User: A loop tryptophan marks the site on this target, a short-chain dehydrogenase/reductase from Penicillium: MTPTIASVTGANRGLGFGLLKLLMAKPNYAVVAAVRDPAHPTAKDLSQLSTGEGSRIIAINKGDDHVGNAVTNAGIAKVYALVKDFKRANALENIEVNILSVVFLDQATRPLLGKSISKPVYSIIGSRAGGLGCQPPVPSAAYGASKSILPWYGVRNNSEDKWLNTFVLDSGWVQTDMGNGVAKRWGLESAPDTVDKSTSGMVDLIVNGTKQQYGGKVILNSGKVQEW

The starting binder is a nanobody: QVQLQESGGGLVQAGGSLRLSCAVSGIIDDDYMVYWYRQAPGKQRELVAIIYYNGGTAYADSAKGRFTISRDNTKNTVYLQMDNLKPEDTAVYYCNAFDPRRTYWGQGTQVTVSS

Computed backbone of the complex, before any changes:
Amino acid sequence: MTPTIASVTGANRGLGFGLLKLLMAKPNYAVVAAVRDPAHPTAKDLSQLSTGEGSRIIAINKGDDHVGNAVTNAGIAKVYALVKDFKRANALENIEVNILSVVFLDQATRPLLGKSISKPVYSIIGSRAGGLGCQPPVPSAAYGASKSILPWYGVRNNSEDKWLNTFVLDSGWVQTDMGNGVAKRWGLESAPDTVDKSTSGMVDLIVNGTKQQYGGKVILNSGKVQEW
Amino acid sequence: QVQLQESGGGLVQAGGSLRLSCAVSGIIDDDYMVYWYRQAPGKQRELVAIIYYNGGTAYADSAKGRFTISRDNTKNTVYLQMDNLKPEDTAVYYCNAFDPRRTYWGQGTQVTVSS
């Protein structure tokens, strides 16, 4: 039986691992994971995950293993800056990591996604910081700008590829290194949402969401469609 | 139009308790979240507690263990229970509601903690 093929991109390492773990526990899933080096210890950790009946990991030797680091570094330096204060280098770094990696990962995974017997999913981890109509009051000029294009790409990719369900997920404000770093900058001890709660919500959307329901949209981890 | 009304402030002795309310009226998206801020005279406004749309909570270090944020969706009201109050907690407390469309602010309620 040919499995359902899914790919998730744009997640930081901790969030991405949590998503893969839960998806791999589902039966008949082939989850595409982009790694920089298939022999790397992280890739071996993925191969040891408990899997549902007929499910497997397909590792692609092309990924930006700096995606999480770039966002974290930018968040510590000037990513939290006001528009008047942020630097060109931060802007370019966020564009490379948050925008271009999403496009090229889609191109790299497309041959495998096209082999799925059920409608495959390409989900993109976005952020409310990139919203146009409802931005949180946090200085995030470089990061927020880089995340604002993802809904546009989601709409276009979903429309261009009728065979593929493309949508953007908003993970929420999650207790990852990045999410807690933002929280501490605001004087909070931690972010308000756990990794488990966020990833469980997003996996449910990946597994159960149809192109008709979610294609081309931004969806909160609660299942609510977000205007952008 | 959405309106926020804080209440429950007042004068209290150190060690005492107060419960602040933030009543949300009007049509608001049910995925809204509420931030409690406070501002003491001559100081910058600081975030005290958040309740997220899915019920998750977070607290400032100065508030953890003493303050509890909660929500009653049947009354569209968010509460800030403040226990073991200290003179340093004296401030105007504001609620700020945030939904996917926009941000809403209350007028504030004064909390004064005497030694």

How do they meet?

Reply: The structures are predictions, and every verdict on binding is calculated from them, not measured. Numbering runs sequentially along each chain, without an antibody scheme. That tryptophan, target Trp173, lies against Ile50 and Tyr52 of the binder's CDR2. CDR1 aspartates pair with target Lys224, and Phe98 in CDR3 rests on the loop around target Cys134.

User: What do F98I and R101F do in CDR3?

Reply: Computed binding goes down. Originally, Phe98 lies against target Arg128 and Cys134 through Pro136, while Arg101 grazes Gly133 and Cys134. The variant has no reliable pose, so neither mutation can be singled out.

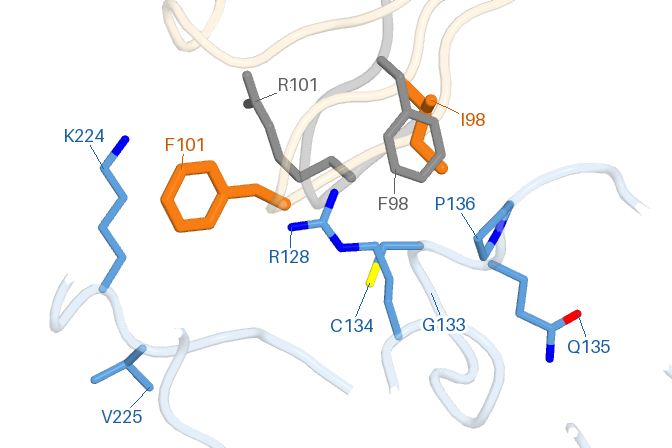
F98I and R101F near target Arg128, Cys134 and Pro136, with old side chains gray, new ones orange and target residues blue. In every panel, a dashed line is a polar contact in that particular model; some don't hold up in repeat predictions, and the text doesn't count them.

User: And R101F alone?

Reply: It is predicted to bind much more weakly. A flexible cation becomes a neutral ring, and again no dependable pose emerges. Arginine's faint contacts do not explain so large a drop.

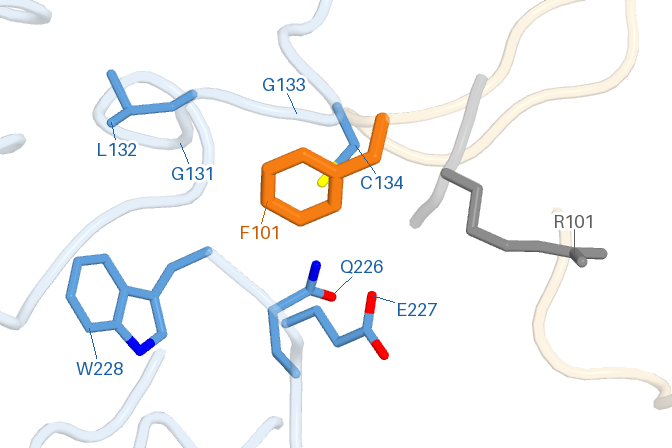
R101F, overlaid on the parent's pose, near target Gly133, Cys134 and Glu227.

User: What if D31N in CDR1 accompanies R101F?

Reply: The design ranks about level with the parent sequence, which is kept. Asn31 leans on target Lys224 as aspartate does, and Phe101 reaches target Glu227. These contacts leave it unclear why R101F is tolerated here.

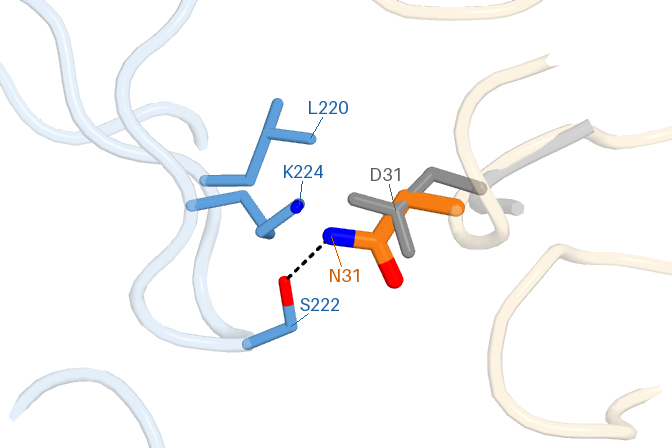
D31N near target Leu220, Ser222 and Lys224.

User: How about Y53H and N54L in CDR2?

Reply: This design is predicted to bind much more tightly and becomes the parent sequence. His53 keeps tyrosine's contact with target Leu220 and adds a hydrogen bond to Asn221. Leu54 gives up asparagine's bond to target Asp193 but lies along Lys197, whose long hydrocarbon stem suits leucine, and bonds to it through the backbone.

Binder Gly56 gains a backbone hydrogen bond to target Asp193, while binder Tyr52 loses its bond to target Trp173. The loop seems to settle differently, and the credit belongs to the pair.

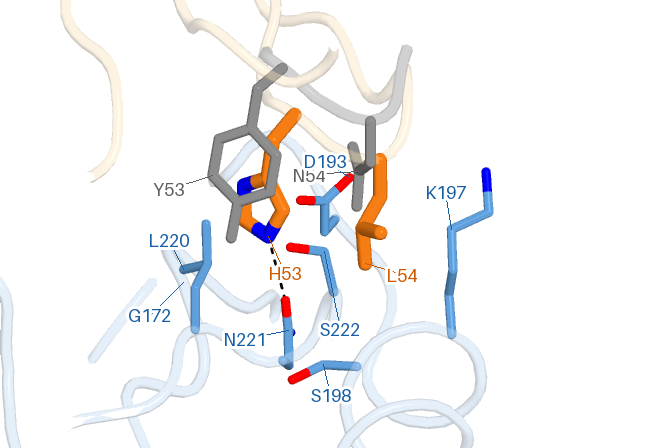
Y53H and N54L near target Asp193, Lys197, Leu220 and Asn221.

User: What about D29M in CDR1 with F98Y?

Reply: The predicted effect is neutral, so neither is kept. Met29 forfeits the salt bridge to target Lys224, while Tyr98 settles against target Cys134, which Phe98 only brushes in this parent. Binder His53 also loses its bond to target Asn221, so gains and losses may cancel.

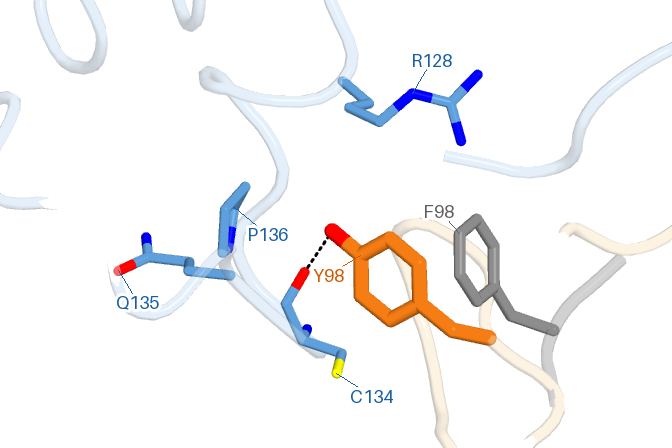
F98Y near target Arg128, Cys134 and Pro136.

User: And Y52T in CDR2?

Reply: Computed binding goes up, and Thr52 joins the parent sequence. Tyrosine covers target Gly172, Trp173 and Pro192. Threonine keeps the Pro192 contact and hydrogen-bonds to Asp193. A short side chain probably places its hydroxyl better for that carboxylate, outweighing the lost aromatic packing.

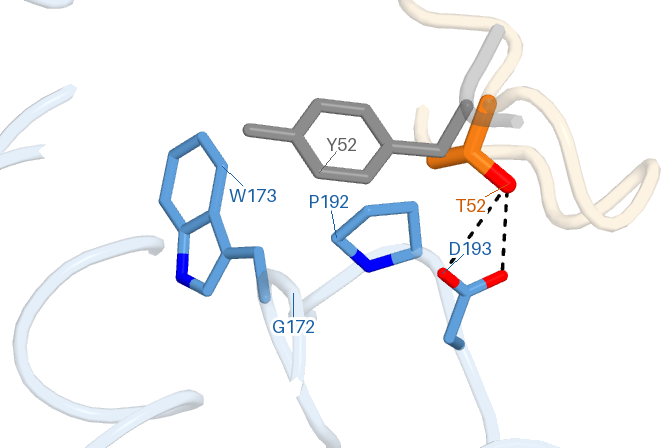
Y52T near target Trp173, Pro192 and Asp193.

User: What happens with Y35M in CDR1 and F98S?

Reply: Together they are predicted to be harmless, with no gain to carry forward. Position 35 trades a light touch on target Trp173 for one on Trp186. Ser98 loses phenylalanine's packing on target Cys134 through Pro136, suggesting that the ring is dispensable here.

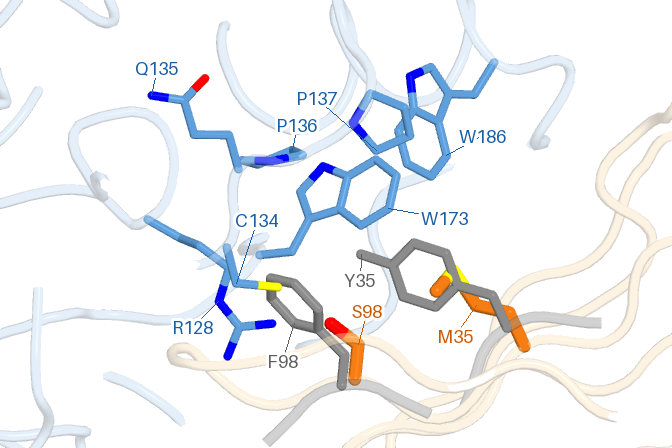
F98S and Y35M near target Cys134, Pro136, Trp173 and Trp186.

User: And G56Y in CDR2 with F98K?

Reply: The design ranks far lower. In the parent, Gly56's backbone bonds to target Asp193 and Phe98 rests on the target's Cys134 loop. No trustworthy pose remains to show whether the added bulk or the added charge is responsible.

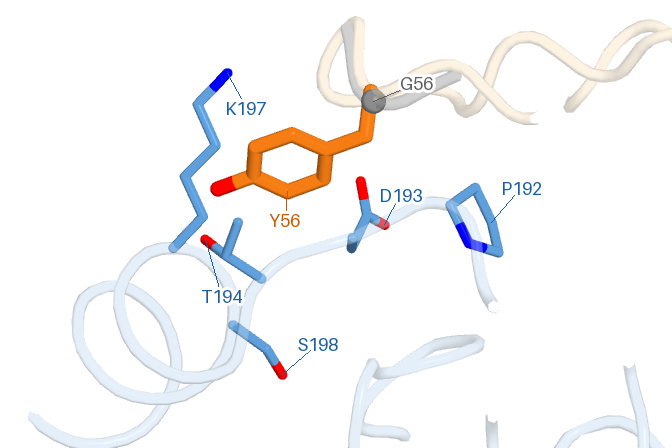
G56Y, overlaid on the parent's pose, near target Pro192, Asp193 and Lys197.

User: What does D31N do by itself?

Reply: Computed binding holds steady, and the parent sequence stays. Asparagine preserves the hydrogen bond to target Ser222 and the Lys224 contact, and also meets Leu220. Negative charge therefore seems unnecessary at this position.

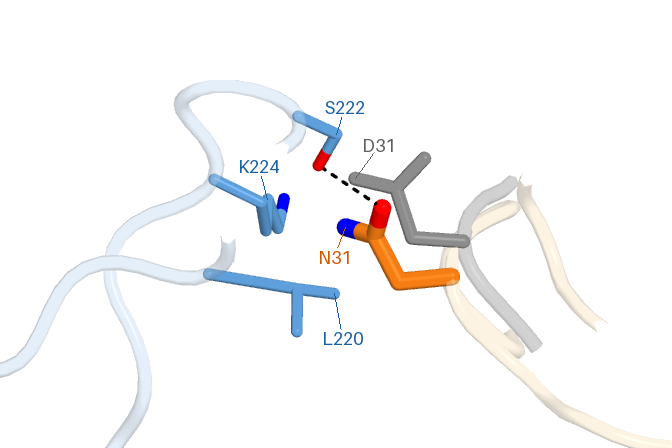
D31N near target Leu220, Ser222 and Lys224.

User: How do D29W and G56F fare?

Reply: Their predicted effect is strongly negative. Asp29 only skims target Lys224 in this parent, whereas Gly56 bonds to target Asp193. The variant cannot be placed reliably, though a ring replacing that glycine is again a suspect.

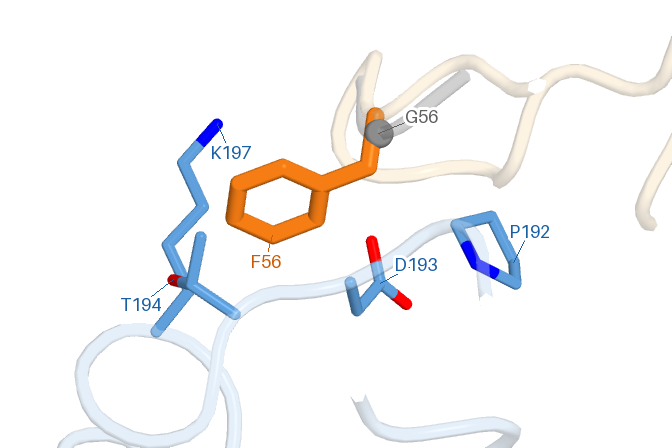
G56F, overlaid on the parent's pose, near target Pro192, Asp193 and Lys197.

User: What about F98I with D99Y in CDR3?

Reply: The pair is predicted to be helpful and enters the parent sequence. Ile98 retains only target Cys134 from phenylalanine's patch. Asp99 hardly reaches target Arg128 and Cys134, but Tyr99 packs against Lys224 and hydrogen-bonds to it. Tyrosine offers both a flat face for lysine's stem and a polar group.

Binder Tyr35 also gains a hydrogen bond to target Arg128 and contact with Trp186. Tyr99 is a plausible contributor, but its effect is not isolated.

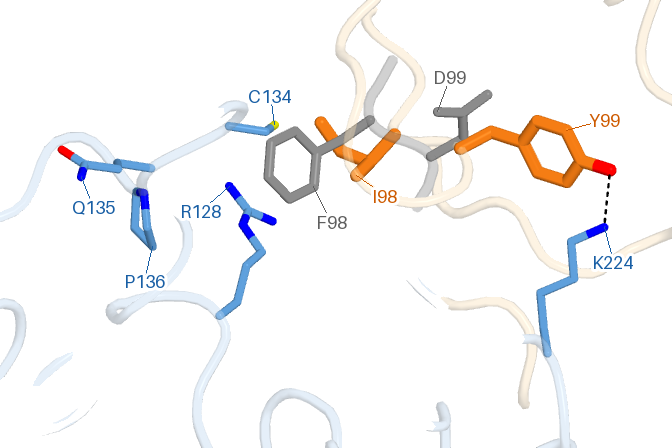
F98I and D99Y near target Arg128, Cys134 and Lys224.

User: And G56A with I98N?

Reply: Computed binding falls sharply. Ala56 touches target Pro192 but lacks glycine's backbone bond to Asp193, and binder Thr52 loses its Asp193 bond too. Asn98 exchanges packing on target Cys134 for a bond to Arg128, while binder Tyr35 loses its own bond there. Even a methyl group may disturb CDR2, although either mutation could be responsible.

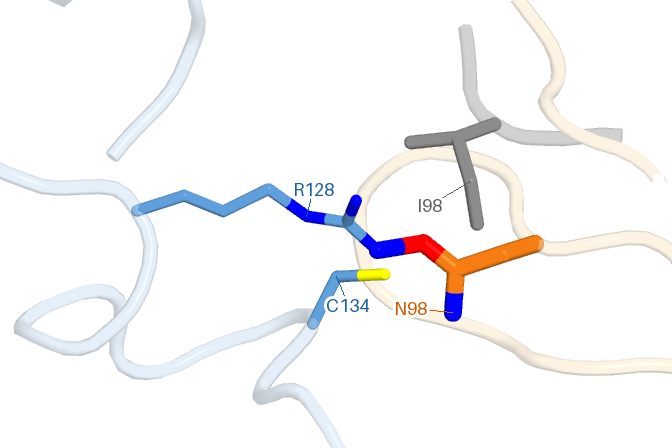
I98N near target Arg128 and Cys134.

User: What of D31N with P100G in CDR3?

Reply: The ranking barely moves, so neither is adopted. Asn31 maintains the contacts with target Ser222 and Lys224. Gly100 loses most of proline's packing on target Gln226 and Glu227, which apparently contributes little.

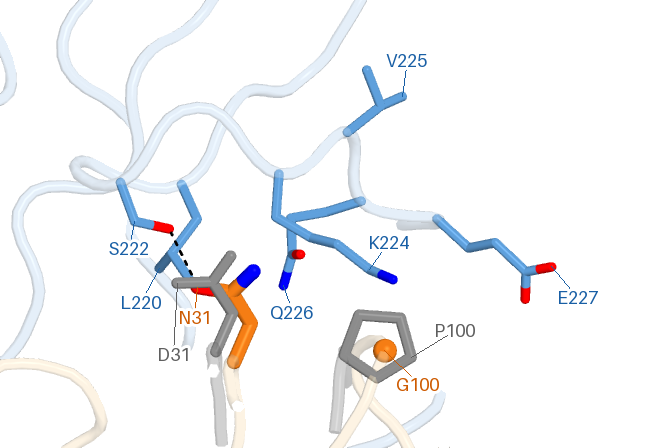
D31N and P100G near target Ser222, Lys224, Gln226 and Glu227.

User: And D31G with R101K?

Reply: This design is predicted to bind more weakly. Gly31 drops the hydrogen bond to target Ser222. In this parent, Arg101 forms a salt bridge with target Asp170 and lies against Gln226 and Glu227, but lysine keeps only the Glu227 contact. Positive charge alone may not replace arginine's reach, though the loss at position 31 could also explain the result.

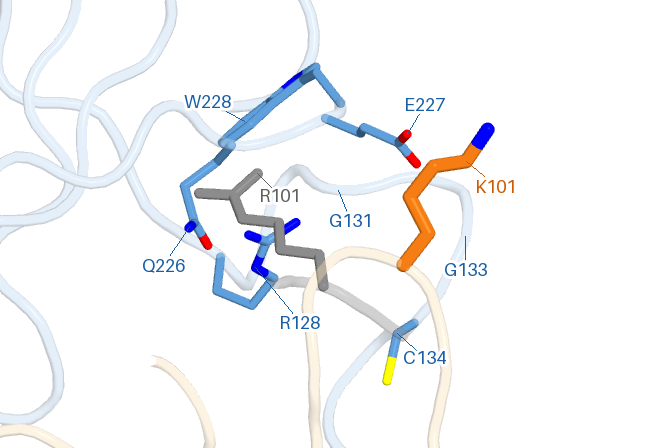
R101K near target Gln226, Glu227 and Trp228.

User: What does G56Y do alone?

Reply: It is predicted to be very harmful, leaving no credible pose. Glycine's backbone bonds to target Asp193, so there is probably little room for a side chain, or the loop needs a shape that glycine adopts most easily. Both readings fit the alanine and phenylalanine designs.

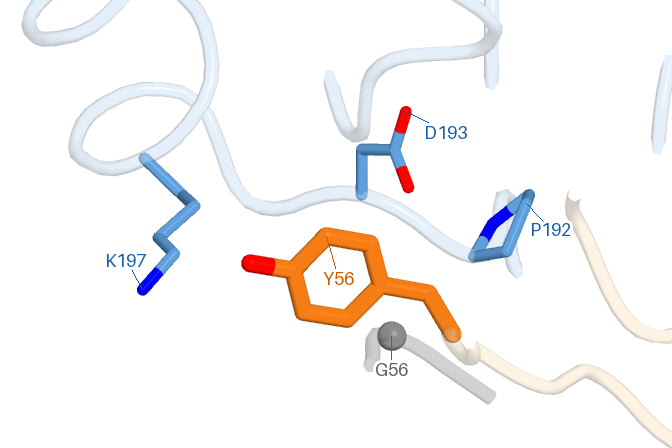
G56Y, overlaid on the parent's pose, near target Pro192, Asp193 and Lys197.

User: How about L54M?

Reply: Computed binding is essentially unchanged, and leucine stays. Methionine keeps the packing on target Asp193 and Lys197 and the backbone bond to Lys197, and extends to Ser198 and Asn221. Either hydrophobic side chain seems adequate.

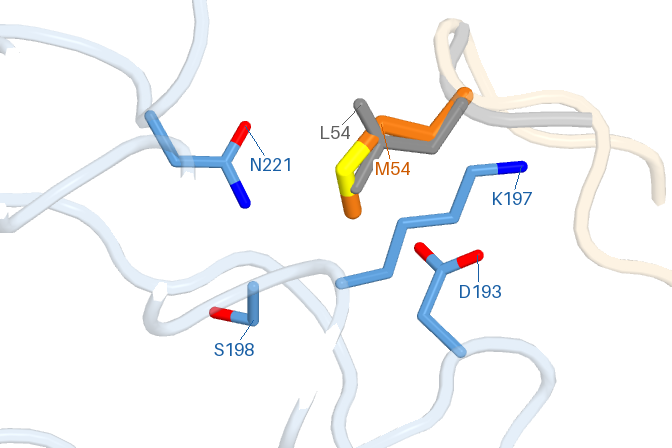
L54M near target Asp193, Lys197, Ser198 and Asn221.

User: And P100H with R101T?

Reply: The design ranks far below the parent sequence. His100 leaves target Gln226 and Glu227 and only skims Lys224. Thr101 still touches that glutamine and glutamate but loses the salt bridge to target Asp170. Binder Tyr99 also lets go of target Lys224, suggesting that the pair disturbs CDR3 more widely.

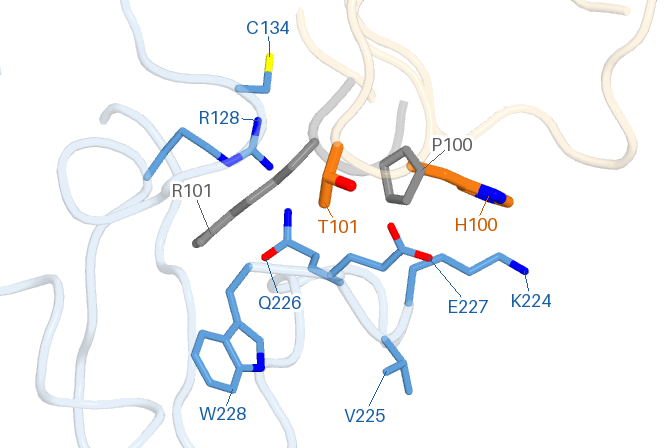
R101T and P100H near target Lys224, Gln226 and Glu227.

User: Which design comes out best?

Reply: The one carrying Y52T, Y53H, N54L, F98I and D99Y, which has a confidently modelled interface and is predicted to bind much more tightly than the start: QVQLQESGGGLVQAGGSLRLSCAVSGIIDDDYMVYWYRQAPGKQRELVAIITHLGGTAYADSAKGRFTISRDNTKNTVYLQMDNLKPEDTAVYYCNAIYPRRTYWGQGTQVTVSS

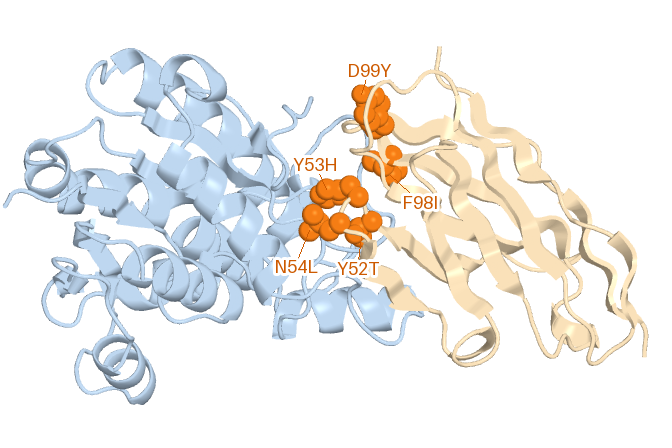
The whole final complex, with the target pale blue, the binder pale orange and side chains that differ from the start as orange spheres.

User: What does this target want from a binder?

Reply: The predictions favor a CDR2 fitted closely to target Glu189 through Lys197, with backbone hydrogen bonds from binder Gly56, Thr57 and Tyr59. They favor a small hydroxyl side chain at binder position 52 for target Asp193, histidine at 53 for Asn221, and leucine or methionine at 54 against Lys197. Binder Leu47, Ile50 and Tyr35 cover the target's tryptophans.

Around target Lys224, the favored binder has tyrosine at 99, introduced alongside Ile98, and aspartate or asparagine at 31 to bond with target Ser222. Binder Arg101 and Arg102 pair with target Asp170 and Glu227. Position 98 appears not to need a ring, and position 100 tolerates glycine.

The predictions argue most clearly against adding a side chain at binder position 56. Replacing Arg101 is also risky, since nearly every design that does so ranks lower.